Tuning a minibinder against bacterial glutaredoxin

The starting design is a helical minibinder of 69 residues, modelled with its third helix lying against the target, a bacterial glutaredoxin.

Target sequence: MSEIAKINRDNTIVLYMKGTPDQPMCGFSAAASAVLSSYGKPYAAVNVLADPEIRQGIKEYGDWPTIPQLYVGGELVGGSDIVRQMHESGDLAKVIDAAMASAQ

Starting binder: SLSVEEVIRRYFSPDQRRIVRKTLRRVRGMRPATRGIVLRARLRHMFRKRGDVEGLRFVDELVEALARQ

Along that helix, binder Thr34, Ile37, Ala41, Arg42 and His45 cover a surface that includes target Ile82, Met86 and Val95. From helix 2, binder Lys22 and Arg26 reach the target loop at Asp63 and Gly62. All structures here are predicted, and every binding outcome is computed from them rather than measured. Each design mutates the template, meaning the best binder so far.

1. What happens on changing Arg26 to Thr and Ala41 to Ile? Arg26 hydrogen-bonds to the backbone of target Gly62, and Ala41 rests on target Met86. Result: Predicted affinity is far lower. No reliable bound arrangement emerges, so contacts cannot tell us whether a lost hydrogen bond, crowding at position 41 or something else is responsible.

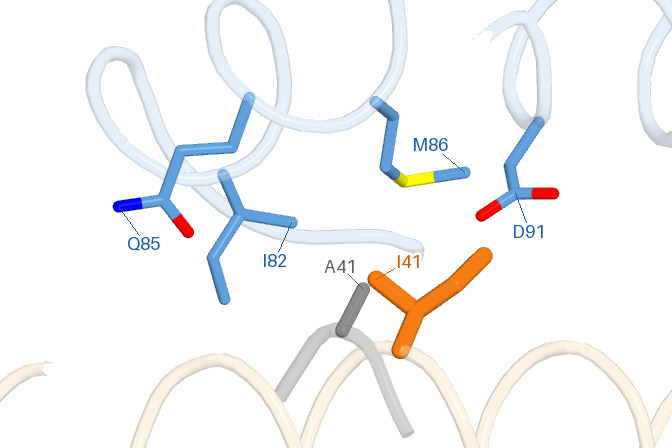
Ala41 to Ile, with the old side chain gray, the new one orange, and target Ile82, Gln85, Met86 and Asp91 blue. In every panel, a dashed line is a polar contact in that particular model; the text counts only contacts that most of the models share.

2. What does Gly29 to Arg do? This loop glycine only grazes target Glu75. Result: The modelled interaction gets stronger, and this design becomes the template. Arg29 lies against target Glu75, and binder Arg31 gains packing with target Ser102. Added surface and a positive charge near an acid may both help.

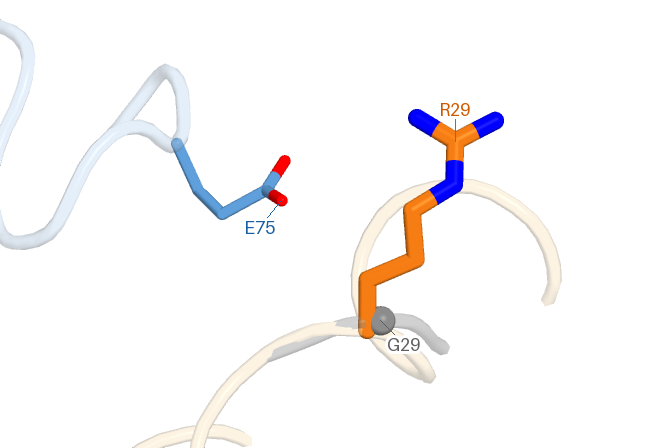
Gly29 to Arg beside target Glu75.

3. How do Val38 to Leu and Arg48 to Glu fare in helix 3? Val38 lightly contacts target Val77, Met86 and Val95, while Arg48 brushes target Gln85. Result: Predicted affinity is about the same, so the template stays. Leu38 settles against target Val77 and Met86, but binder Arg29 and Arg42 lose packing on target Glu75 and Ile82, possibly cancelling the gain.

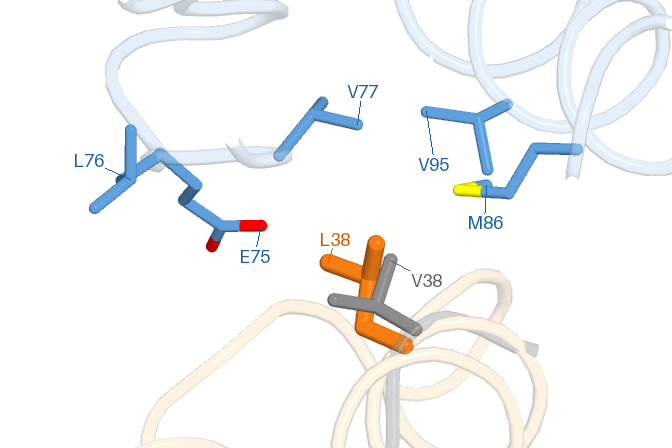
Val38 to Leu among target Val77, Met86 and Val95.

4. What follows from Lys22 to Tyr with Thr34 to Val? Lys22 forms a salt bridge with target Asp63, and Thr34 sits on target Val95. Result: The pair is predicted to stabilize the complex and is carried forward. Tyr22 hydrogen-bonds to both the side chain and backbone of target Asp63, while Val34 offers target Val95 a fully nonpolar partner. Either could contribute. Binder Arg31 gains a bond to the target Ala98 backbone, although Arg29 loses its packing and Arg42 its bond to the target Leu76 backbone.

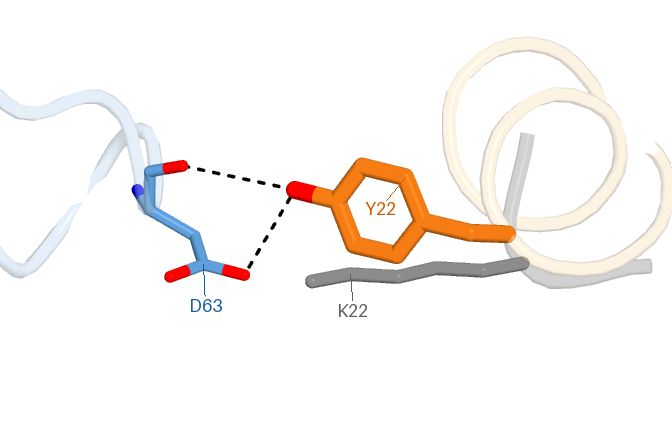
Lys22 to Tyr beside target Asp63.

5. What about Arg42 to Trp and Arg44 to Tyr? Arg42 lies against target Trp64 and Ile82, whereas Arg44 hardly reaches target Gln85. Result: The predicted effect is roughly neutral, and neither mutation is kept. Trp42 adds contacts from target Leu76 to Gly78, and Tyr44 stays marginal. Lost hydrogen bonds, including that from binder Tyr22 to the target Asp63 side chain, may offset the extra packing.

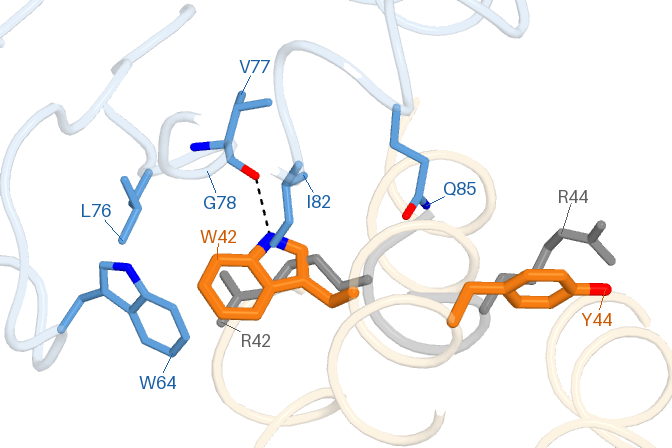
Arg42 to Trp and Arg44 to Tyr near target Trp64, Val77, Ile82 and Gln85.

6. How does the template respond to Val38 to Ile and Arg42 to Phe? Val38 skims target Val77, Met86 and Val95, and Arg42 contacts target Trp64 and Ile82. Result: The modelled interaction gets much weaker. Both new side chains find nonpolar partners, but binder Tyr22 and Arg26 lose their respective bonds to the target Asp63 side chain and Gly62 backbone. New hydrogen bonds also form, so the contacts do not readily explain so large a drop.

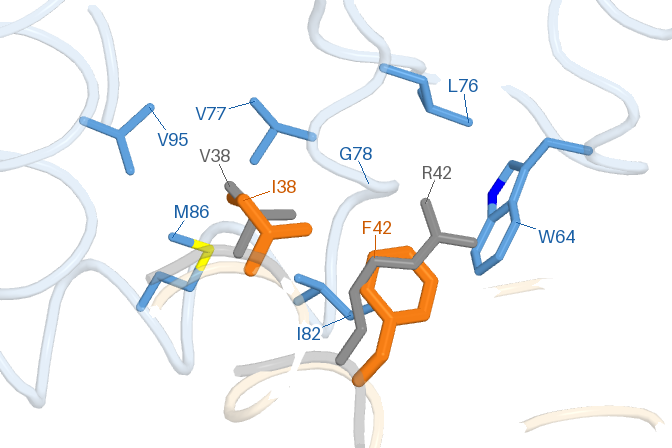
Arg42 to Phe and Val38 to Ile with target Trp64, Val77, Ile82 and Met86.

7. What is the effect of Tyr22 to Leu alone? The tyrosine hydrogen-bonds to target Asp63. Result: The predicted effect is negative. Leu22 makes no lasting target contact, and a new salt bridge from binder Arg26 to target Asp63 does not compensate. Leucine probably lacks the reach and polar tip this site favors.

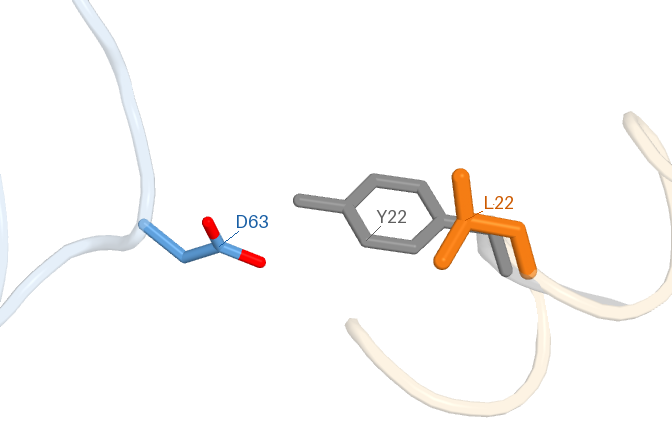
Tyr22 to Leu beside target Asp63.

8. What comes of Val38 to Trp with Arg48 to Thr? Val38 loosely meets target Val77, Met86 and Val95, and Arg48 just reaches target Gln85. Result: The mutations are predicted to destabilize the complex greatly. The binder can no longer be placed with confidence. Tryptophan may be too bulky here, though its effect is not isolated.

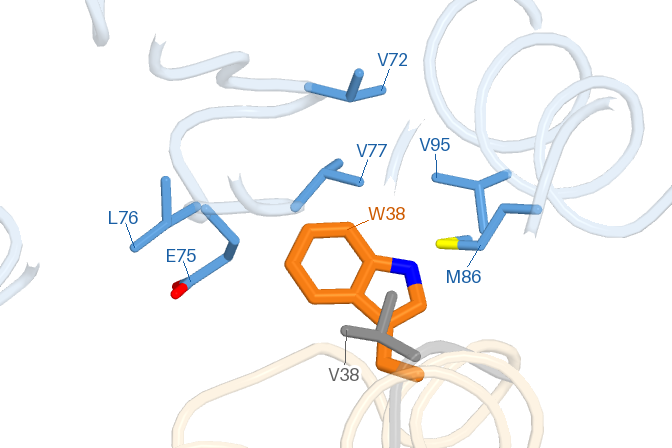
Val38 to Trp with target Val72, Val77, Met86 and Val95.

9. Where do Arg31 to Leu and His45 to Tyr lead? Loop residue Arg31 hydrogen-bonds to target Ser102 and the Ala98 backbone, while His45 in helix 3 rests on target Asp81 and Ile82. Result: Predicted affinity is higher, giving a new template. Leu31 leans on target Ser102, and Tyr45 adds target Trp64 to the histidine's partners. Binder Arg42 regains its bond to target Leu76, while Tyr22 keeps only its side-chain bond to target Asp63. Aromatic packing plausibly helps, but either mutation could be responsible.

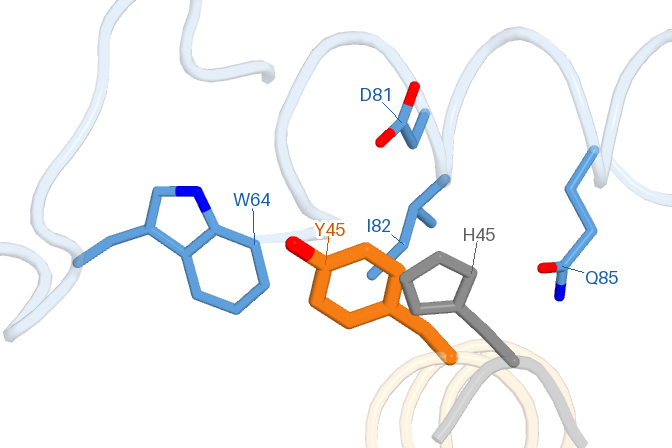
His45 to Tyr among target Trp64, Asp81, Ile82 and Gln85.

10. What happens with Arg26 to His and Val34 to Thr? Arg26 bonds to the target Gly62 backbone, and Val34 touches target Val95. Result: The modelled interaction gets weaker. His26 instead packs against target Leu76 and bonds to its backbone, Thr34 still meets target Val95, and binder Val38 loses the packing it now has on target Val77. Leaving the target loop or putting a hydroxyl on a nonpolar surface could each be costly.

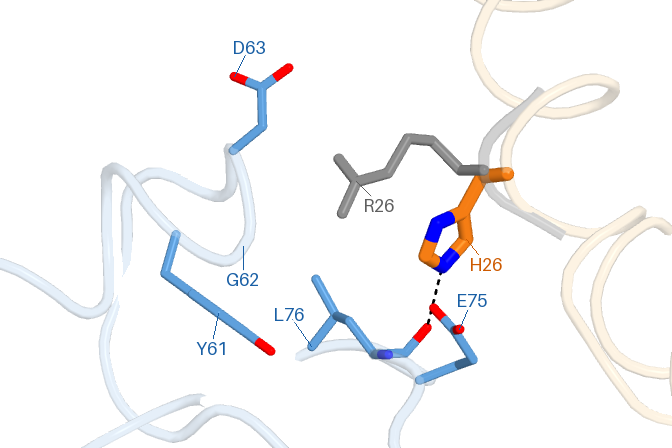
Arg26 to His near target Gly62, Asp63, Glu75 and Leu76.

11. And if Arg26 to His is paired with Arg18 to Glu? Arg26 holds the target Gly62 backbone, while Arg18, also in helix 2, has no persistent target partner. Result: Predicted affinity is lower. Glu18 stays unengaged, and His26 again turns to target Leu76. This suggests the Gly62 bond matters, although the charge reversal could act at a distance.

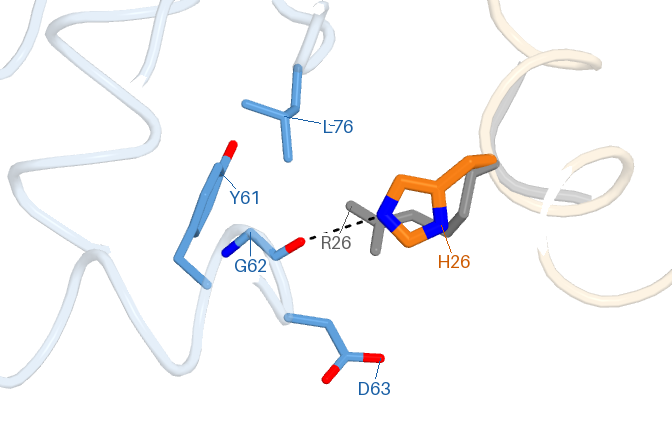
Arg26 to His with target Tyr61, Gly62, Asp63 and Leu76.

12. How does Tyr22 to Arg fare? Tyr22 hydrogen-bonds to the side chain of target Asp63. Result: This mutation is predicted to destabilize the complex. Arg22 forms a salt bridge with that aspartate, as the original lysine did. An exposed ion pair on a flexible side chain may be worth less than a hydrogen bond from a rigid ring.

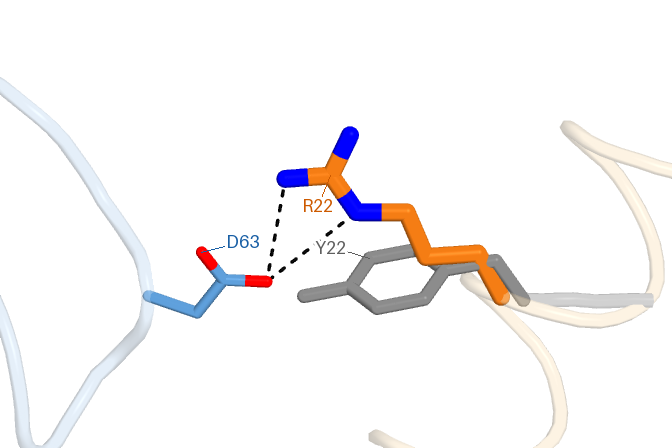
Tyr22 to Arg beside target Asp63.

13. What do Thr23 to Gln and Phe58 to Lys do? These residues, in helices 2 and 4, make no consistent contact with the target. Result: The modelled interaction is essentially unchanged, and the template stays. Neither new residue engages the target, and shifts elsewhere, such as binder Met46 meeting target Trp64 and binder Val38 easing off target Val77, appear to balance.

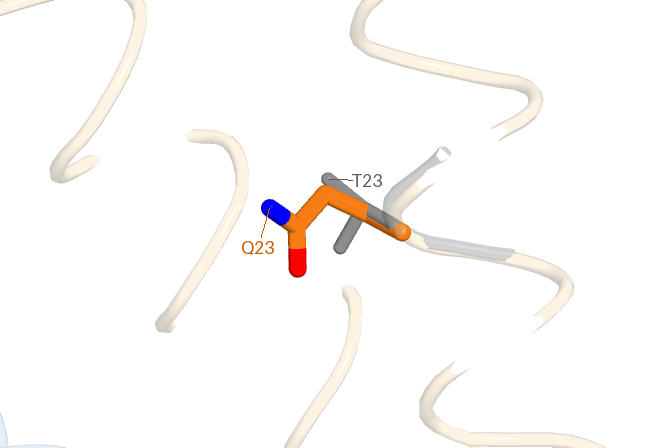
Thr23 to Gln, with no target residue near enough to draw.

14. What about Val38 to Ile with Ala41 to Thr? Val38 rests on target Val77, while Ala41 touches target Met86 and bonds through its own backbone to target Gln85. Result: The predicted effect is negative. Ile38 adds target Met86 and Thr41 adds target Ile82, but binder Arg42 loses its bond to target Leu76. The larger side chains may nudge the helix out of position.

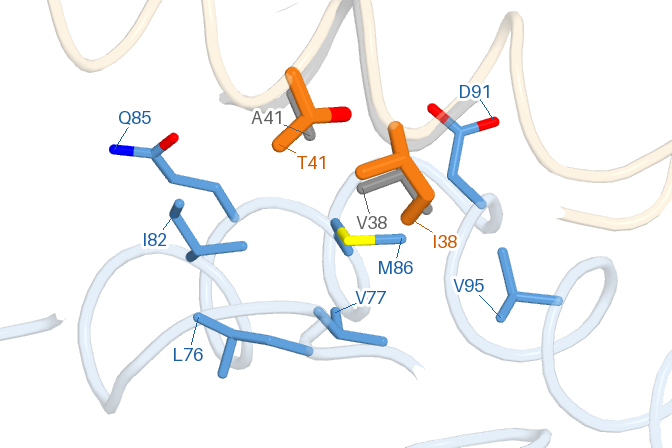
Val38 to Ile and Ala41 to Thr among target Val77, Ile82, Gln85 and Met86.

15. What follows from Arg26 to Gly and Ile37 to Val? Arg26 reaches the target Gly62 backbone, and Ile37 spans target Asp91, Lys94 and Val95. Result: Predicted affinity is lower. Gly26 merely brushes target Glu75, Val37 misses target Lys94, and binder Val38 and Arg42 lose packing on target Val77 and Trp64. The smaller interface is a likely cause, and glycine may also loosen helix 2.

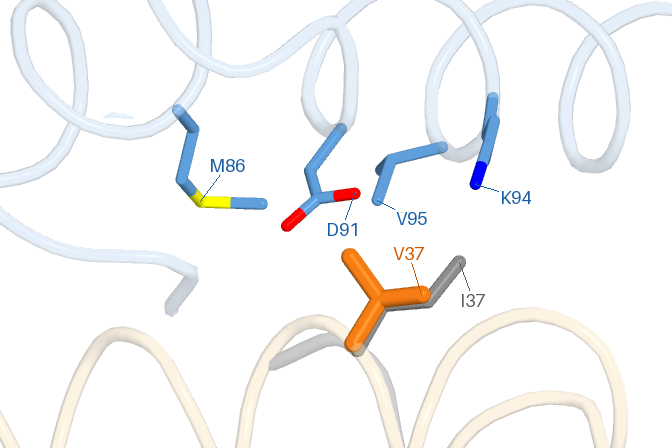
Ile37 to Val near target Met86, Asp91, Lys94 and Val95.

16. How do Arg26 to Ser and Ala33 to Trp turn out? Arg26 bonds to the target Gly62 backbone, and loop residue Ala33 grazes target Ala98. Result: The modelled interaction gets far weaker. Trp33 spreads over target Gly73, Val95, Ala98 and Ala99, but Ser26 finds no stable partner and binder Leu31 leaves target Ser102 for a bond to target Glu75. A displaced binder loop may compound the loss of the arginine.

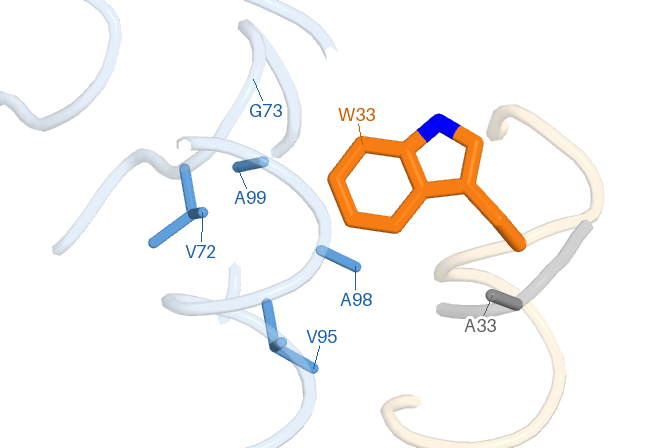
Ala33 to Trp with target Gly73, Val95, Ala98 and Ala99.

The best overall is design 9, whose predicted affinity is far higher than that of the start. It carries Lys22 to Tyr, Gly29 to Arg, Arg31 to Leu, Thr34 to Val and His45 to Tyr, and its interface is modelled with confidence.

Final binder: SLSVEEVIRRYFSPDQRRIVRYTLRRVRRMLPAVRGIVLRARLRYMFRKRGDVEGLRFVDELVEALARQ

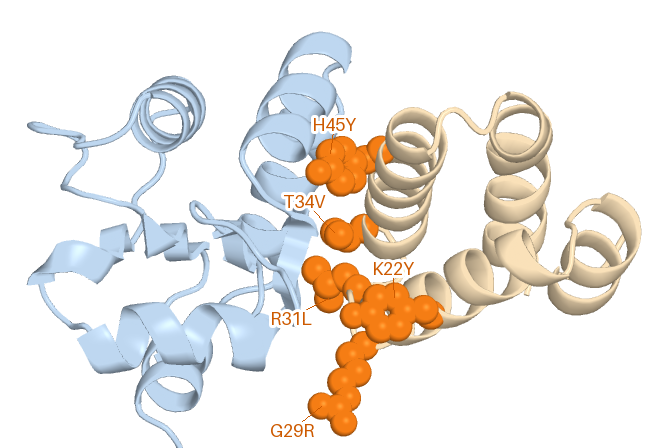
The final complex, with the target pale blue, the binder pale orange and side chains that differ from the start as orange spheres.

What does this target want from a binder? The predictions favor a largely nonpolar face on helix 3: binder Val34 and Ile37 on target Val95, a compact Val38 on target Val77, and a small Ala41 on target Met86. Binder Arg42 and aromatic Tyr45 cover target Trp64 and Ile82, with the arginine also bonding to the target Leu76 backbone.

On helix 2, they favor long hydrogen-bond donors: Tyr22 for target Asp63 and Arg26 for the target Gly62 backbone. In the binder loop, Met30 and Leu31 rest on target Glu75 and Ser102, and Arg29 is favored over glycine even though its contact does not persist.

The predictions disfavor leucine or arginine at binder position 22. Paired mutations also caution against shortening Arg26, placing tryptophan at 33 or 38 or phenylalanine at 42, and enlarging Ala41. Extra packing often brings no predicted gain when existing hydrogen bonds are lost along the way.